Biochemist: How does a nanobody grip helices that mix acidic, basic and aromatic side chains? That is the problem posed by this Archaeoglobus NTP pyrophosphohydrolase MazG-like domain-containing protein.

Target: MDYSQLAEKFIKEMYAKYMKRVNKPGNTPQPWYDFPREQLLSRLFEEIEELRGAVDKGDDENLKDELLDVANFCMYLWGKLTYLG

Starting nanobody: QVQLQESGGGLVQPGGSLRLSCAASGLTSDKNLMSWYRQAPGKERELVATTSKSPSNTQYADSVKGRFTISRDNAKNTVSLQMNSLKPEDTAVYYCNLVDSTGTVMDTYWGQGTQVTVSS

Folding the sequences together gives this model.
Amino acid sequence: MDYSQLAEKFIKEMYAKYMKRVNKPGNTPQPWYDFPREQLLSRLFEEIEELRGAVDKGDDENLKDELLDVANFCMYLWGKLTYLG
Amino acid sequence: QVQLQESGGGLVQPGGSLRLSCAASGLTSDKNLMSWYRQAPGKERELVATTSKSPSNTQYADSVKGRFTISRDNAKNTVSLQMNSLKPEDTAVYYCNLVDSTGTVMDTYWGQGTQVTVSS
């Protein structure tokens, strides 16, 4: 598995996790538009604390899940800084 | 239904202090950010400070660093903003904000606002 194949699989998992939340009736938030960088940063750091907890417990399934949350907030912040100011 | 109740606004002289408070009720998640925003006349609403249940996850706007302190009582779901060394530029309606989230998608709630006026 090369870098491109791994990246494609990871992005699909990030998207799947995002879509589970966005399907609430009447609620389609776009965090990279809707929240200032400071709130996105606070959420990222909170998810990193959850990831540390999963590592400490040896809970690999939860660790994989928290990695997707961290990655999505990284992407929201990166997108905000790159395209939205 | 999440509800936010703000208090503590008022008129104060430059260099003075005020403390804002906001109580949240009706929460459905134990994962949330509580924040203060402000909006001056003719300007866009801007973030002032934000914190999670962990104080290590606290962020401030550059314009208020060193002067404002956000703090949170997790047992009461109450957030406070201690505003010191107030300037005329801090004059705005201050809004309590809650982001209630379980994962990467976040639901947001707003209070009605409280006026802060810094004037001689």

Structural biologist: All structures and outcomes here are computed, and none is confirmed by experiment. Numbering is sequential along each chain, with no antibody scheme. Every swap is in the nanobody, and the parent is the best design so far.

Biochemist: Is binding lower or higher after Lys31Arg in CDR1?

Structural biologist: Higher, by prediction, so this becomes the parent. Lysine only grazes the target's Glu46, Glu47 and Glu50. Arginine forms salt bridges with the latter two, which probably outweighs its closeness to the target's positive Arg43.

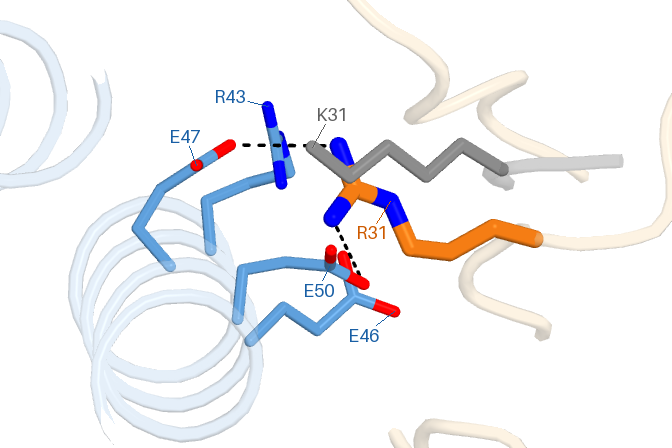
Lys31Arg, old side chain gray and new orange, with target Arg43, Glu46, Glu47 and Glu50 in blue. In every panel, a dashed line is a polar contact in that particular model; the text goes by what most predictions agree on, which may be fewer bonds.

Biochemist: Arg31Lys, with Thr102Ser and Thr104Ala in CDR3: good idea or bad?

Structural biologist: Good; predicted affinity rises, and all three carry forward. The restored lysine now pairs with target Glu47 and Glu66. Ser102 hydrogen-bonds to target Arg21, where the parent's threonine has no steady partner. Position 104 leaves Arg21 to nestle against the target's Asn72, Phe73 and Tyr76, its backbone bonding to Tyr76. No single swap can take the credit.

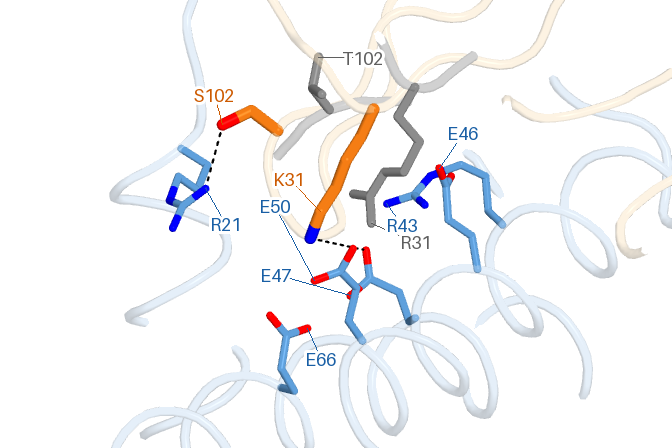
Arg31Lys and Thr102Ser with target Arg21, Glu47, Glu50 and Glu66.

Biochemist: Do Ser56Gly, Asn97Ser and Val105Ile together reduce affinity?

Structural biologist: Yes, sharply in the prediction, which finds no reliable binding arrangement. In the parent, Ser56 hydrogen-bonds to target Glu49, Asn97 to Gln39, and Val105 rests against Tyr18, Arg21 and Val22. Any of these could be the sensitive spot.

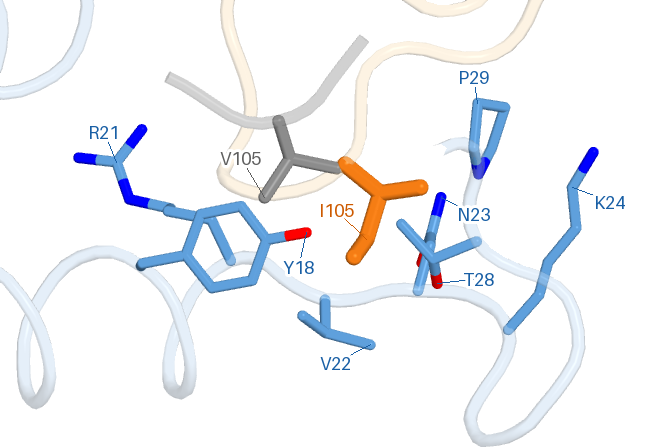
Val105Ile, laid onto the parent's pose, near target Tyr18, Arg21 and Val22.

Biochemist: What would you expect from Ser35Arg, Asp107Lys and Tyr109Ile?

Structural biologist: Probably much weaker binding; the complex cannot be placed with confidence. Tyr109 only brushes target Lys24, but Ser35 bonds to target Gln39, where arginine may not fit. Lys107 would also replace a salt bridge to Lys24 with a like charge.

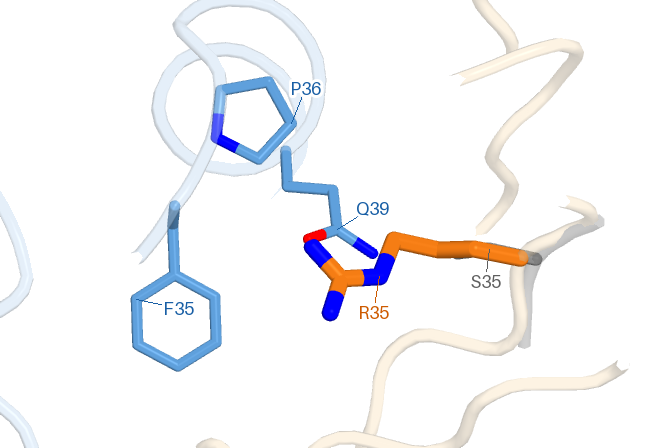
Ser35Arg, laid onto the parent's pose, near target Phe35, Pro36 and Gln39.

Biochemist: True or false: the Ser101Asn, Gly103Arg, Val105Pro variant binds less tightly than the parent.

Structural biologist: True, far less by prediction, with no dependable pose. Ser101 and the Gly103 backbone normally hold target Arg43, and Val105 supplies nonpolar contact. Replacing glycine and introducing proline could both distort CDR3.

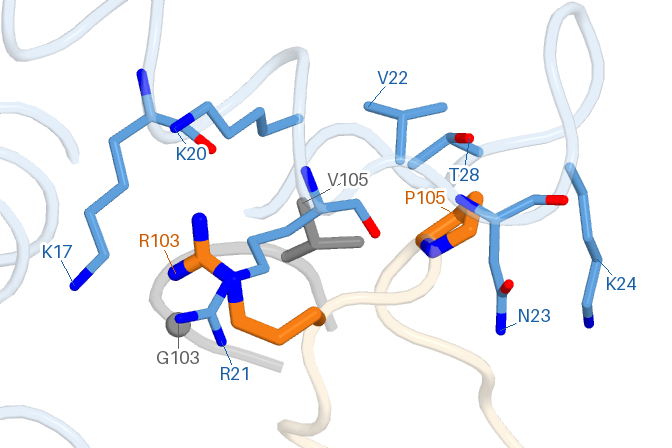
Val105Pro and Gly103Arg, laid onto the parent's pose, near target Arg21, Val22 and Lys24.

Biochemist: Does binding go down or up with Asp107Phe?

Structural biologist: Far up, as modelled, making it the new parent. Aspartate pairs with target Lys24, whereas the ring lies along that lysine and its loop neighbors Asn27, Thr28 and Pro29. The binder's Asp100 takes over the salt bridge, and its Met106 gains a backbone hydrogen bond with target Gln30. The design seems to add buried surface without sacrificing the charge pair.

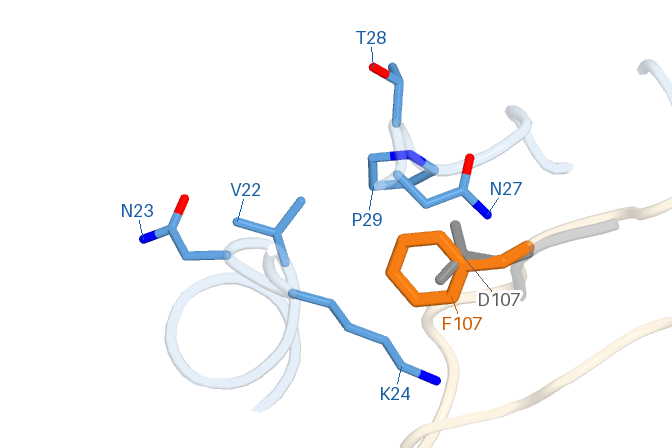
Asp107Phe with target Lys24, Asn27, Thr28 and Pro29.

Biochemist: Are Lys31Glu, Asn57Ile and Met106Trp a good idea?

Structural biologist: A bad one; predicted binding drops steeply, leaving no trustworthy pose. Glu31 would face the target glutamates that lysine attracts. Asn57 normally touches target Ser42 and Phe45, while flexible Met106 fits among Phe35, Leu40, Phe73 and Tyr76, where tryptophan may be too bulky.

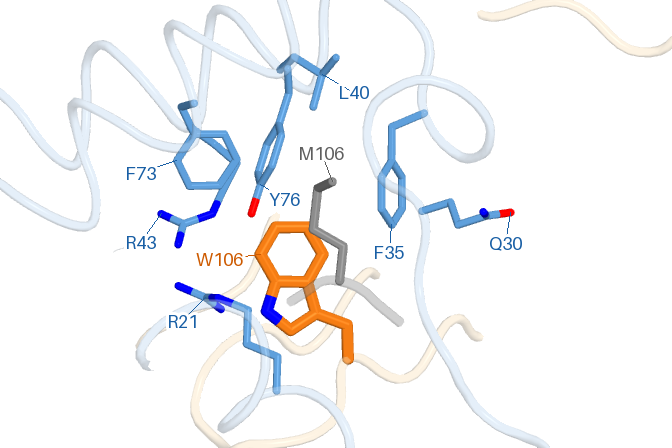
Met106Trp with target Phe35, Leu40, Phe73 and Tyr76.

Biochemist: Does Phe107Pro reduce affinity?

Structural biologist: Yes, greatly, according to the model. Proline keeps no steady hold on the target loop that phenylalanine covers, and the binder's Asp100 loses target Lys24. Being nonpolar is apparently insufficient; reach and backbone shape may matter too.

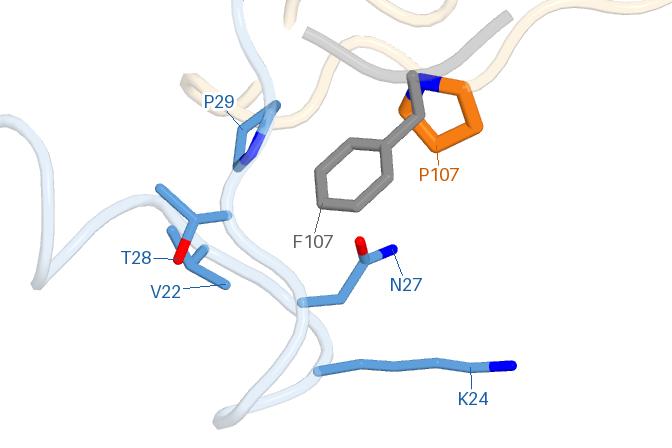
Phe107Pro with target Lys24, Asn27, Thr28 and Pro29.

Biochemist: What should Asn97Tyr do, if anything?

Structural biologist: It is expected to weaken binding greatly. Asparagine hydrogen-bonds to target Gln39; tyrosine merely skims it and Phe35. The binder's framework Tyr37 also stops resting on target Pro36 and Gln39, suggesting that the ring pries this region apart.

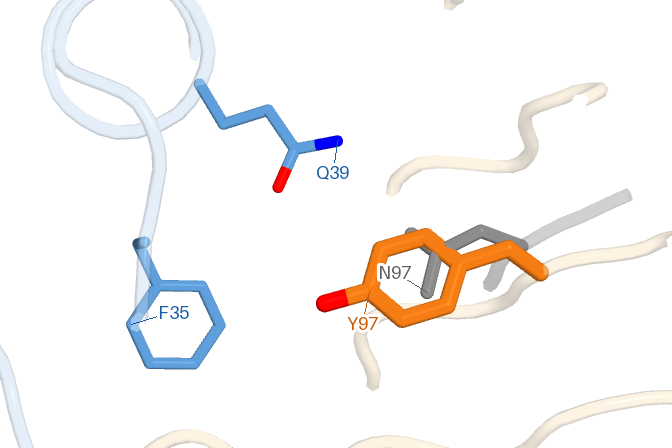
Asn97Tyr with target Phe35 and Gln39.

Biochemist: True or false: Ala104Val loosens binding.

Structural biologist: True, and the predicted loss is large. Valine keeps alanine's contacts and adds target Tyr18, so the contacts alone don't explain it. Its branched side chain may crowd a tight space.

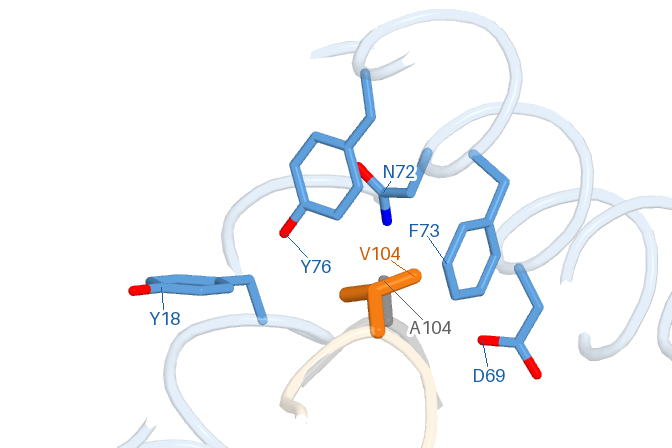
Ala104Val with target Tyr18, Asn72, Phe73 and Tyr76.

Biochemist: Lower or higher after Ala104Leu?

Structural biologist: Much lower, by prediction. Leucine reaches target Lys17, Tyr18 and Asp69 but gives up alanine's close fit with Phe73 and Tyr76, though the backbone bond survives. The binder's Asp100 and Phe107 both lose target Lys24, as if the bulk displaces CDR3.

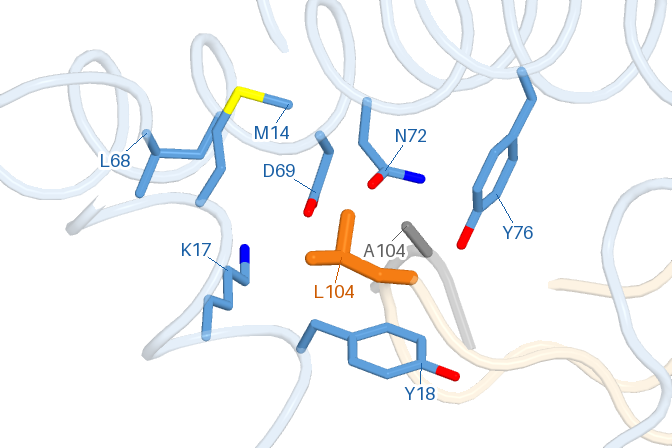
Ala104Leu with target Lys17, Tyr18, Asp69 and Asn72.

Biochemist: Ser102Tyr, Val105Ile and Tyr109Ser: good idea or bad?

Structural biologist: Bad; computed affinity falls a long way. Position 102 still touches target Arg21, but 105 loses Val22 and 109 loses its hydrogen bond to Asn27. The binder's Met106 also loses its backbone bond to Gln30. The blame cannot be divided.

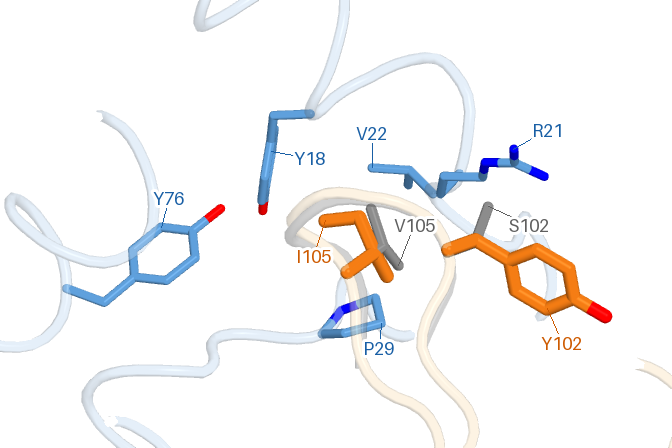
Val105Ile and Ser102Tyr with target Tyr18, Arg21, Val22 and Pro29.

Biochemist: Does Ser101Asp cost affinity?

Structural biologist: Yes, a great deal in the prediction. Serine's hydrogen bond to target Arg43 becomes a salt bridge, but the new charge sits near target Glu47, and the binder's Ala104 loses Phe73. Repulsion and the cost of stripping water from a carboxylate may outweigh the pairing.

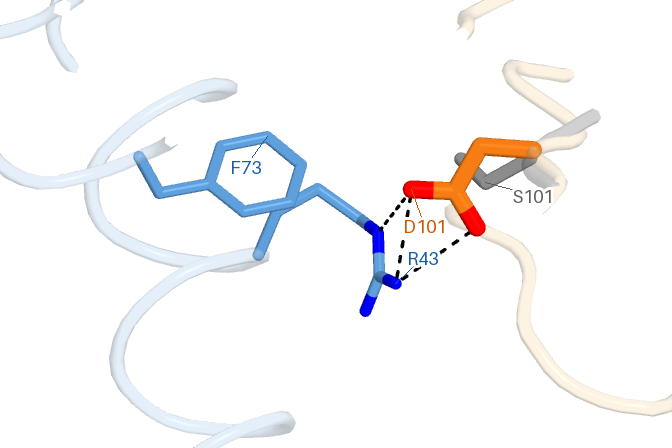
Ser101Asp with target Arg43 and Phe73.

Biochemist: What do you expect of Ser54Ala, Val99Ile and Thr108Arg?

Structural biologist: Probably far weaker binding. Position 54 has no steady partner either way. Ile99 adds target Gln39 to valine's Phe35 contact, and position 108 trades target Gln30 for Gly26, Asp34 and Phe35. The binder's Asp100 loses its salt bridge, but the contacts give no clear explanation.

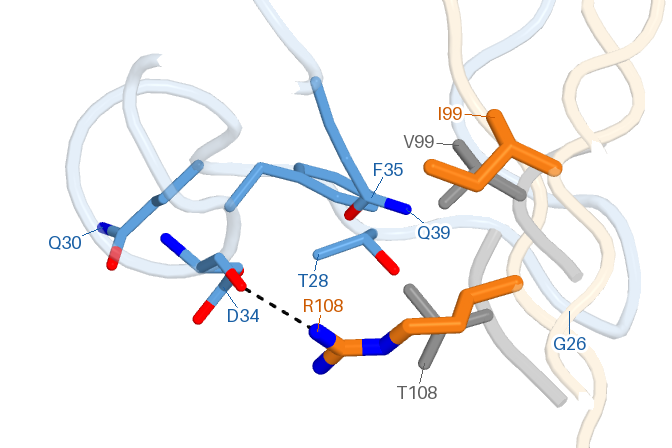
Thr108Arg and Val99Ile with target Gly26, Gln30, Asp34, Phe35 and Gln39.

Biochemist: True or false: Leu33Ile, Thr50Ser and Ser54Asn give a less tightly bound variant.

Structural biologist: True, as predicted, though the drop is moderate. The formerly unengaged position 54 bonds to target Glu49, but Ile33 slips off Gln39, and Ser50 loses threonine's snug contact with Glu38 and Gln39. A looser fit around that glutamine is a plausible cause.

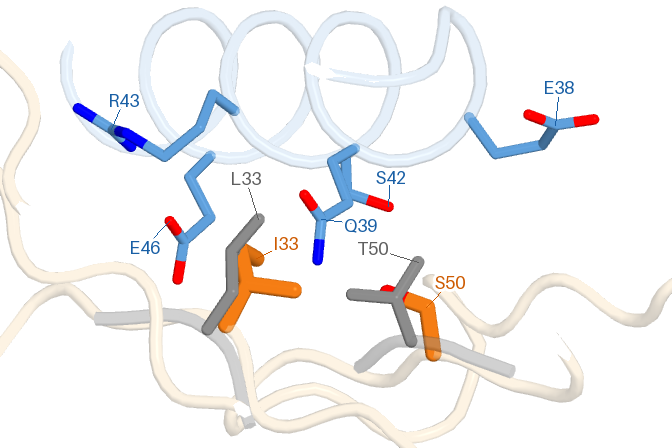
Leu33Ile and Thr50Ser with target Glu38, Gln39, Ser42 and Arg43.

Biochemist: Is binding lower or higher with Leu33Phe?

Structural biologist: Far lower, as computed. The ring keeps leucine's contacts with target Ser42 and Arg43 but loses Gln39, and the binder's Tyr37 loses its hydrogen bond there too. Leucine's shape seems to suit this spot better than either replacement.

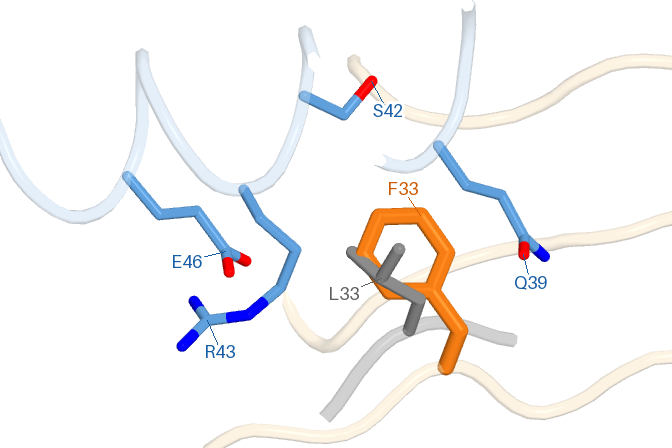
Leu33Phe with target Gln39, Ser42, Arg43 and Glu46.

Biochemist: Which design comes out best?

Structural biologist: The one carrying Thr102Ser, Thr104Ala and Asp107Phe, with position 31 back at lysine. It is predicted to bind far better than the start, with a confidently modelled interface.

Final nanobody: QVQLQESGGGLVQPGGSLRLSCAASGLTSDKNLMSWYRQAPGKERELVATTSKSPSNTQYADSVKGRFTISRDNAKNTVSLQMNSLKPEDTAVYYCNLVDSSGAVMFTYWGQGTQVTVSS

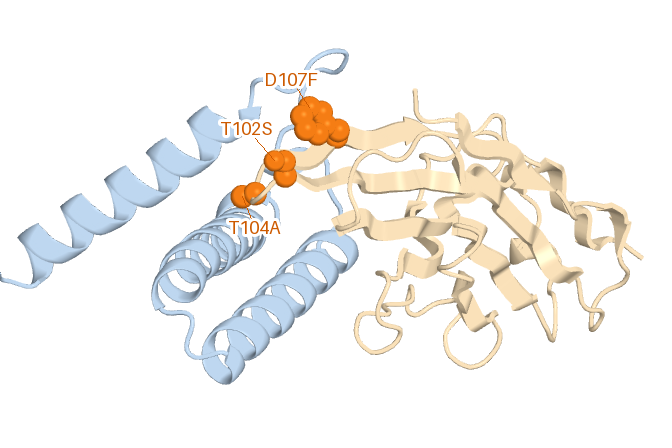
The final complex, target pale blue and binder pale orange, with side chains that differ from the start as orange spheres.

Biochemist: So what does this target want from a binder?

Structural biologist: The predictions favor a closely fitted CDR3: small alanine at 104 against the target's aromatic residues, phenylalanine at 107 over its loop, and Asp100 paired with its Lys24. The binder's Val105 and Met106 supply further nonpolar contact, though neither is varied alone.

They also favor surrounding target Gln39 with hydrogen bonds from the binder's Ser35, Tyr37 and Asn97, with Leu33 alongside. A positive side chain at 31 suits the target's glutamates, and neutral serine at 101 suits its Arg43.

They argue against extra bulk at 104, aromatic rings at 33 or 97, proline at 107 and a negative charge at 101. Here, an added contact or salt bridge seems to help only when the surrounding fit survives.